# Minibinder design against a luciferase-like domain-containing protein

Target sequence: MDSPGLPKPAQSKVPVLIGGQGATRTPRLAARYADEFNMPFASPEDSERQFGRVREAAEAIGRKGDDLVYSNALVVCVGKDDAEVARRAAAIGREVAELKENGLAGSPAEVVEKIGRYAEAGASRLYLQMLDLNDLDHLELISSQVQAQLG

Starting binder: DEVTHLMPFIFLASSAADAEEQSRAMAPYSVVVDRTGGKDELTAMFRRPSGRVTVVPADDLDRVRELAEQVEAEIAAARQ

Predicted structure:
Amino acid sequence: MDSPGLPKPAQSKVPVLIGGQGATRTPRLAARYADEFNMPFASPEDSERQFGRVREAAEAIGRKGDDLVYSNALVVCVGKDDAEVARRAAAIGREVAELKENGLAGSPAEVVEKIGRYAEAGASRLYLQMLDLNDLDHLELISSQVQAQLG
Amino acid sequence: DEVTHLMPFIFLASSAADAEEQSRAMAPYSVVVDRTGGKDELTAMFRRPSGRVTVVPADDLDRVRELAEQVEAEIAAARQ
Repeated sequence: MDSPGLPKPAQSKVPVLIGGQGATRTPRLAARYADEFNMPFASPEDSERQFGRVREAAEAIGRKGDDLVYSNALVVCVGKDDAEVARRAAAIGREVAELKENGLAGSPAEVVEKIGRYAEAGASRLYLQMLDLNDLDHLELISSQVQAQLG
Repeated sequence: DEVTHLMPFIFLASSAADAEEQSRAMAPYSVVVDRTGGKDELTAMFRRPSGRVTVVPADDLDRVRELAEQVEAEIAAARQ
């Protein structure tokens, strides 16, 4: 309810992220209410289709599709070799094959390449989830080797 | 440079199984690859029980460790 006579001071903008894999309601609500749309735990191909639905929903109400930020949430296991990747996946109860499809698993170079595939699908922000917060070597590997190769 | 601000994350689900999978998108800790500023930047983002997010450079490993401990403690306290 607007206060009569004296408008409130401007408040800090609160960015809103809406996400989900649903094909109809989620894109419509994201297009209307969100600053950022997130497609969680999905391949680049599924993400591209979902981002397209959100863009179409935005265009349908007169909003430019590029007015939203498009992003993914992805579980990540990076390792210098296959054994290290497998150990990290096992430590968080995940299968490497599933992460290679709907997440990020592999060497820094393989992960950087797949990050590029999400960018081609339309993502400009990725939330890489390392579910073992005590594995600081994993964080260092990502921040030093993955960051360096992204350029 | 550390920043803390409100950022609601709202994930929509159509079933209990979908809701459980979607709750993983609410993980308290992410490394964010951000290209919205025209170049790739990596930050560490901590989603707190209050709904606020704290963002620091991903290579600030000492601060990341401190925040991880703080946020885990906050989550544990919020569950009680």

All structures and outcomes here are a model's predictions, not laboratory measurements.

## 1. L12F + V31R + L61Q

With L12F + V31R + L61Q, computed binding went down sharply, and no reliable pose emerged. In the starting binder, loop residue L12 lay against target I18, T26 and L29, V31 paired its backbone with target L128, and helical L61 touched target L139 and E140. Bulk or polarity in these largely nonpolar surroundings may have been costly.

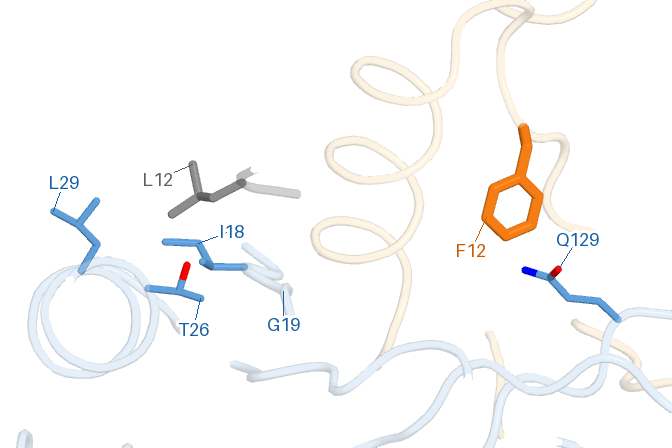
L12F overlaid on the earlier pose near target I18, T26 and L29, with the old side chain gray, the new one orange and target residues blue. The close-ups each come from a single predicted structure, whose polar contacts are dashed; the description keeps to bonds found in a majority of the models.

## 2. F11T + A25Y

F11T + A25Y sent computed binding far down. Binder F11 had reached from its loop to target L17, G19, N38 and P40, whereas threonine held no lasting contact. Helical Y25 still touched target F41 and added a backbone hydrogen bond to Q129, so losing the aromatic ring at 11 seemed the likelier cause.

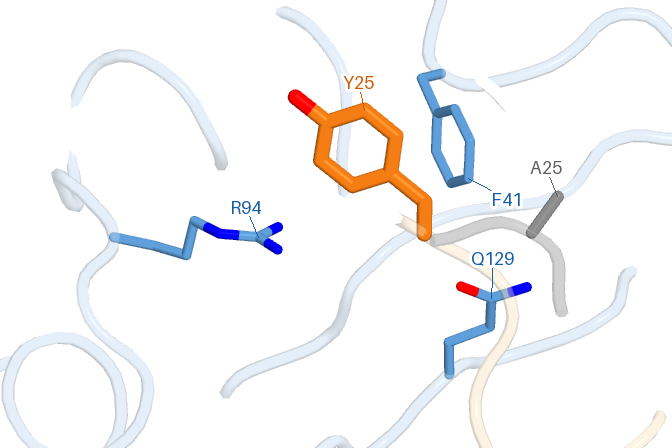
A25Y beside target F41, R94 and Q129, with the old binder overlaid on the new pose.

## 3. M7S + L61H

Computed binding went down with M7S + L61H. The binder's loop methionine had covered target P15 and L17; serine only grazed V14, and neighboring binder P8 lost its backbone bond to L17. H61 hydrogen-bonded to target S143 but left L139. Both replacements gave up nonpolar contact, a plausible cost.

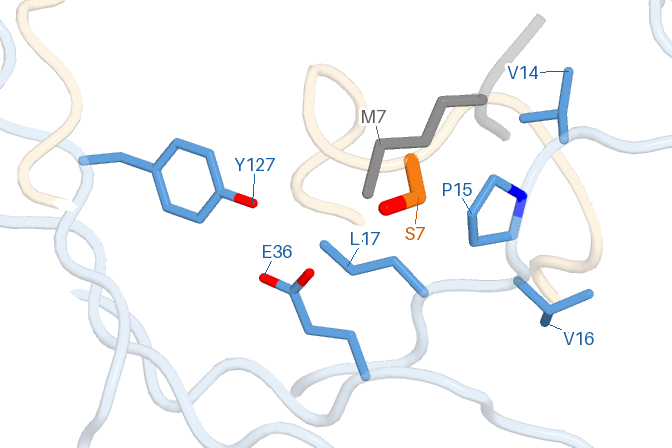
M7S near target V14, P15 and L17.

## 4. V33E + D59Q

After V33E + D59Q, computed binding went down steeply, leaving the pose uncertain. Binder strand residue V33 had bonded to the backbone of target L126 and nestled against L128 and L150, while loop residue D59 only brushed target S143. Placing a charge among leucines was probably the larger penalty.

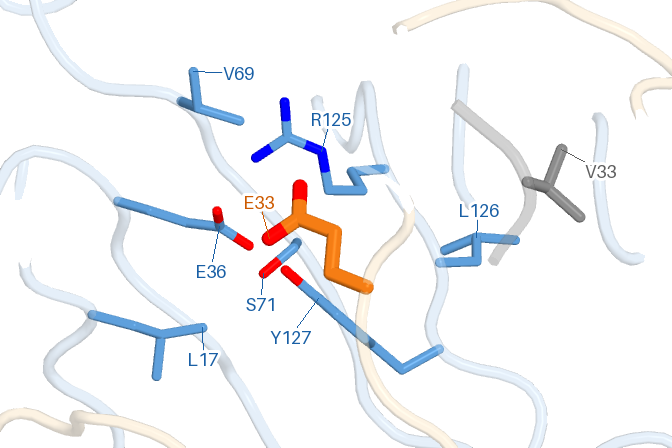
V33E overlaid on the earlier pose near target R125, L126 and Y127.

## 5. R35L + D40W

R35L + D40W left computed binding about level. In this binder loop, L35 kept arginine's backbone bond to target S124, a bond that needs no particular side chain. W40 reached beyond target L150 to I115 and A119, without evident benefit. The starting binder remained the best design so far.

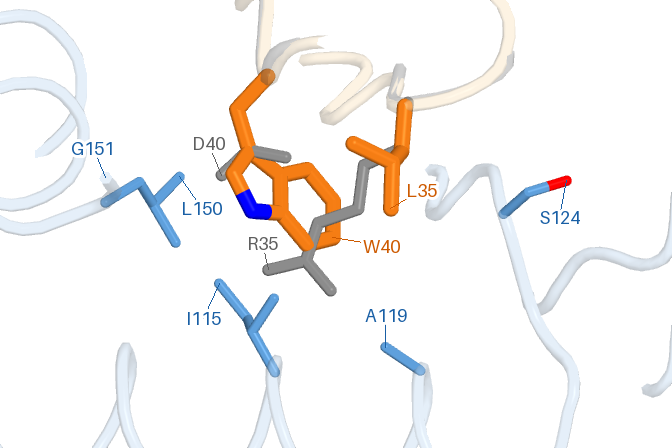
R35L + D40W near target I115, A119, S124 and L150.

## 6. A25I + Y29M + D40I

Computed binding went up with A25I + Y29M + D40I, and all three were carried forward. Binder I25 traded target F41 for N38 and gained a backbone bond to Q129. Loop residue M29 kept target L133, reached L139 and bonded to the backbone of M130. I40 put a nonpolar group in place of a charge beside target L150. These gains may have outweighed contacts lost at binder positions 7, 8 and 10, though no replacement was tested alone.

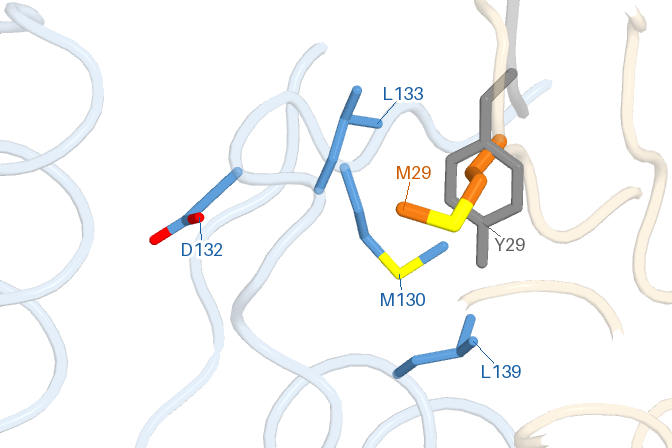
Y29M near target M130, L133 and L139.

## 7. S14Y + V33N

S14Y + V33N drove computed binding far down, with no dependable pose. Binder loop residue S14 had scarcely met target R25, whereas V33 sat against target L128 and L150. Asparagine is neutral, so together with step 4 this suggested that the site disfavored polarity generally.

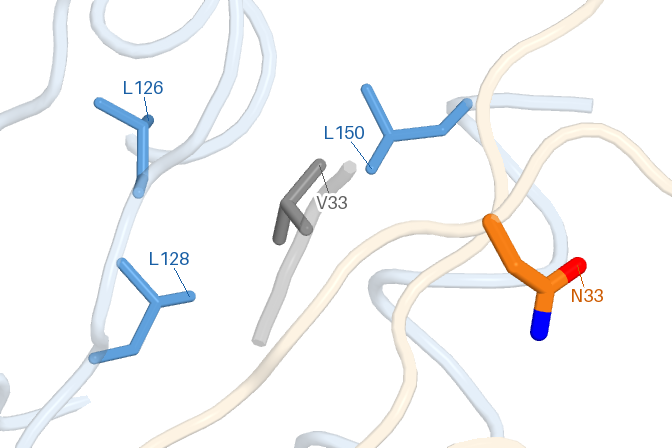
V33N overlaid on the earlier pose near target L126, L128 and L150.

## 8. S14R + V31K

With S14R + V31K, computed binding went down heavily and the binder could not be placed reliably. Its V31 had rested against target M130 and I142, nonpolar neighbors that would probably suit lysine no better than the arginine of step 1. R14 might also have repelled target R25.

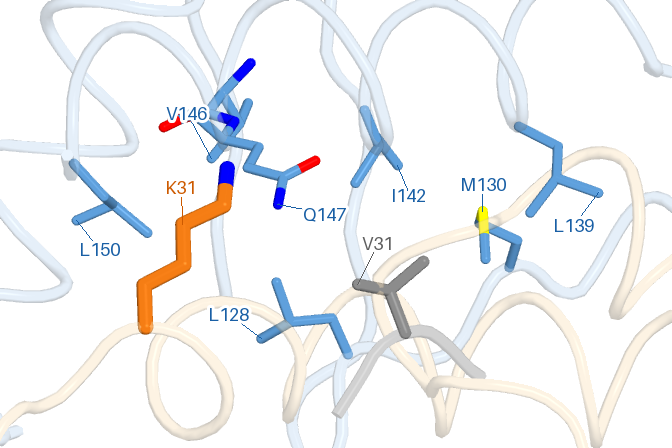
V31K overlaid on the earlier pose near target L128, M130 and I142.

## 9. D34F + T36V

D34F + T36V brought computed binding far down and gave no trustworthy pose. Binder strand residue D34 had formed a salt bridge with target R125, and loop residue T36 had touched target V69 and S124. The replacements removed a charge and a hydroxyl, suggesting that this stretch needed polar groups.

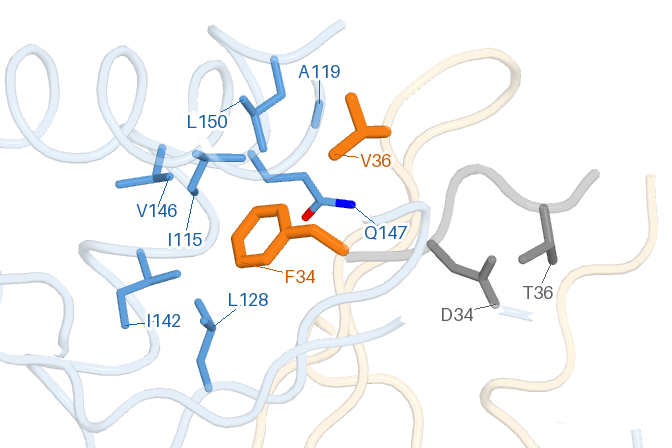
D34F + T36V, with target A119, L128, I142 and L150 drawn.

## 10. M7W + I10Q

Computed binding held roughly steady with M7W + I10Q, and neither was kept. Binder position 7 had no persistent contact before or after. Strand residue Q10 lost isoleucine's contact with target V14 and V16 but retained backbone bonds to P15 and L17, which perhaps mattered more.

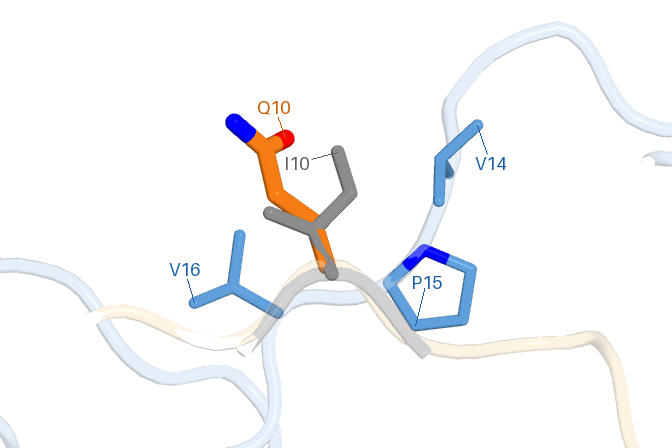
I10Q beside target V14, P15 and V16.

## 11. L42A + A68Q

L42A + A68Q made computed binding go down. Binder strand residue A42 still touched target Q147. On the helix, A68 had skimmed target L136 and L139, while Q68 lay against L133 and L136 and bonded to the L133 backbone. These contacts did not explain the decline.

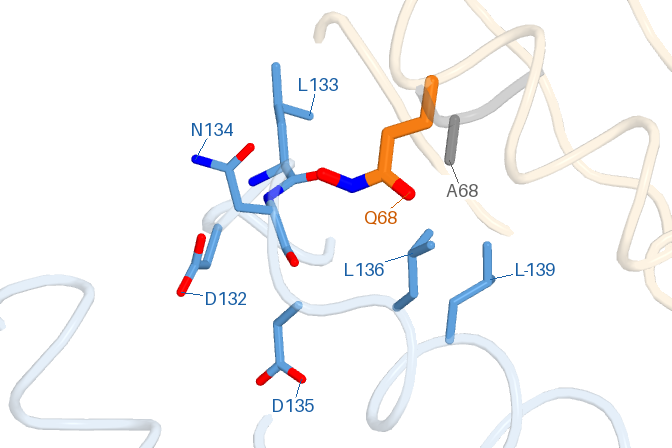
A68Q near target L133, L136 and L139.

## 12. F11K + D34L + R35N

Computed binding went down a long way with F11K + D34L + R35N. Binder K11 lost phenylalanine's contact with target L17, and L34 touched target R125 without a salt bridge. N35 preserved the backbone bond to target S124. Echoing steps 2 and 9, the lost ring and charge were the likelier causes.

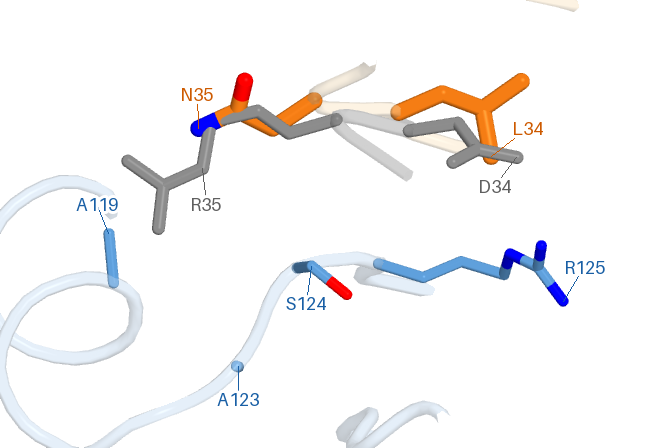
D34L + R35N near target A123, S124 and R125.

## 13. D18S + R35S + A58Q

Under D18S + R35S + A58Q, computed binding went far down and no credible pose remained. The binder's helical D18 had lacked stable target contact, while loop residues R35 and A58 had bonded through their backbones to target S124 and S143, respectively. The contacts offered no clear explanation.

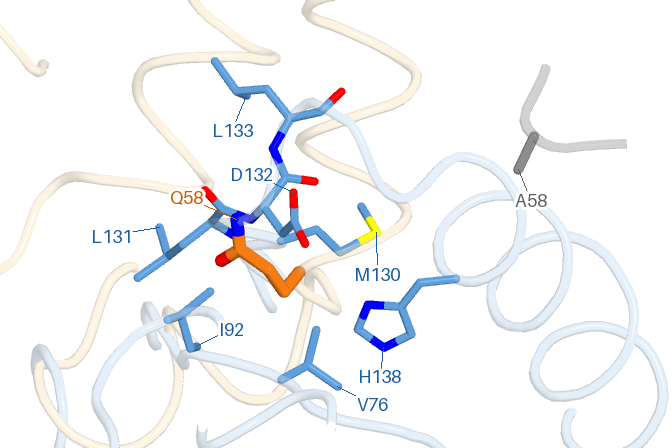
A58Q overlaid on the earlier pose, with target M130, L131, L133 and H138 drawn.

## 14. L6P + L61R

L6P + L61R made computed binding go up, giving a new best design so far. Binder strand position 6 had no regular target contact either way. Where L61 had merely touched target E140, R61 formed a salt bridge, and binder E21 newly met target G20 and Q21. Charge pairing may have helped, although proline's contribution could not be separated.

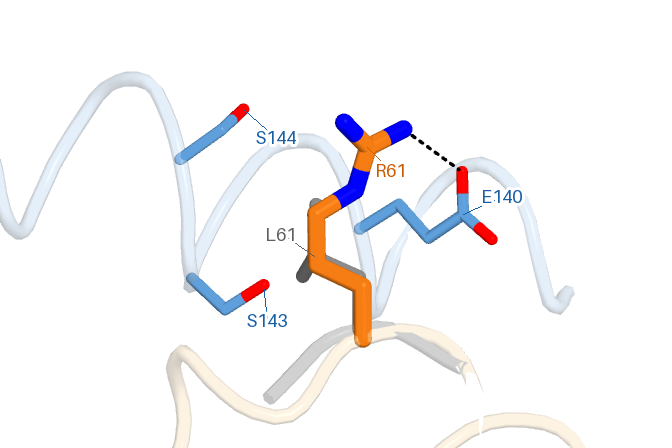
L61R near target E140, S143 and S144.

## 15. F9W + T36E

With F9W + T36E, computed binding went down markedly. Binder strand residue W9 kept target P15 and L17 but lost E36. Glutamate at binder position 36 gave up threonine's contacts with target V69 and S124 and its hydrogen bond to R125. As in step 9, threonine's small size and hydroxyl may both have mattered.

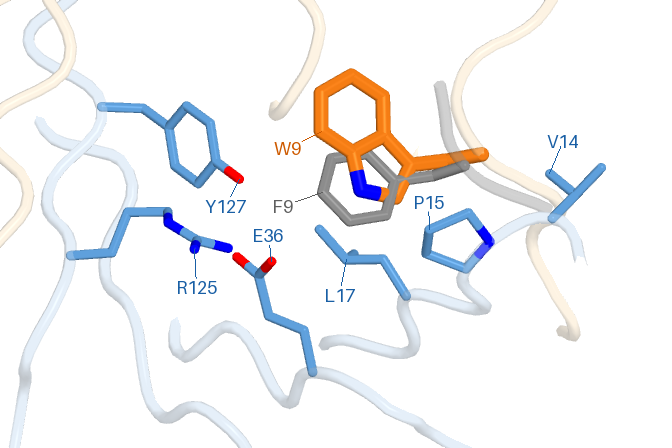
F9W near target P15, L17 and E36.

## 16. P8A + M29P

Computed binding went up with P8A + M29P; both were kept, and the pose shifted. Binder P8 had only grazed target V14 and P15, whereas A8 touched V16 and made backbone bonds to P15 and L17. Alanine supplies the amide hydrogen that proline lacks, which probably improved strand pairing. Binder P6 and M7 also gained contacts, while P29 kept target L133 but lost M130 and L139.

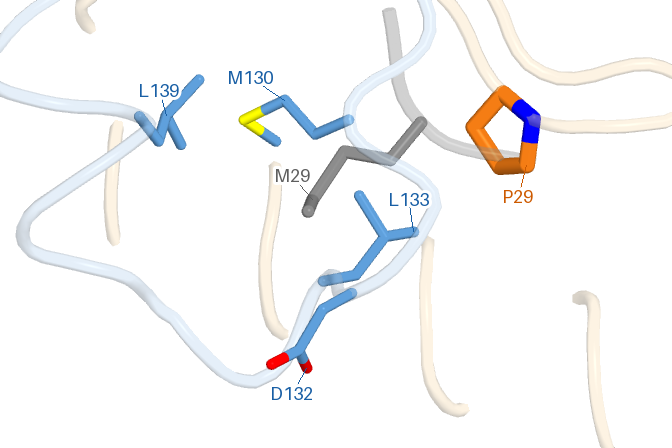
M29P near target M130, L133 and L139.

## Final design and target preferences

The best design overall came from step 16: DEVTHPMAFIFLASSAADAEEQSRIMAPPSVVVDRTGGKIELTAMFRRPSGRVTVVPADDRDRVRELAEQVEAEIAAARQ

It carried L6P + P8A + A25I + Y29P + D40I + L61R. Its interface was confidently modelled, with computed binding far above the start.

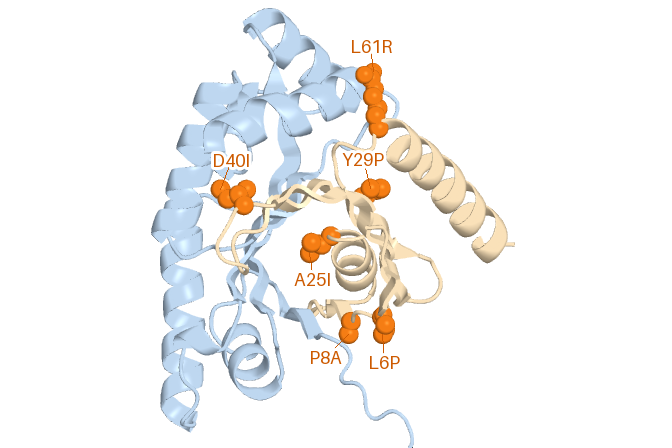
The final complex, with the target pale blue, the binder pale orange and side chains that differ from the start as orange spheres.

The predictions favored backbone pairing along two target segments: binder positions 8 and 10 with target P15, L17 and G19, and binder 31, 33 and 35 with target L128, L126 and S124. Position 8 appeared to suit a residue with a free amide hydrogen.

Among binder side chains, they favored an aromatic ring at 11 over target L17 and P40, and compact nonpolar groups at 31 and 33 against target I142 and L128. Near target R125, they favored aspartate at 34 and threonine at 36. Isoleucines at 25 and 40 and arginine at 61 accompanied gains, though the R61 salt bridge was not evident in the final model.

The changes to avoid appeared to be polar or charged residues at 11, 31 and 33, and loss of the charge at 34 or the hydroxyl at 36. Every step combined replacements, so these preferences remain inferences.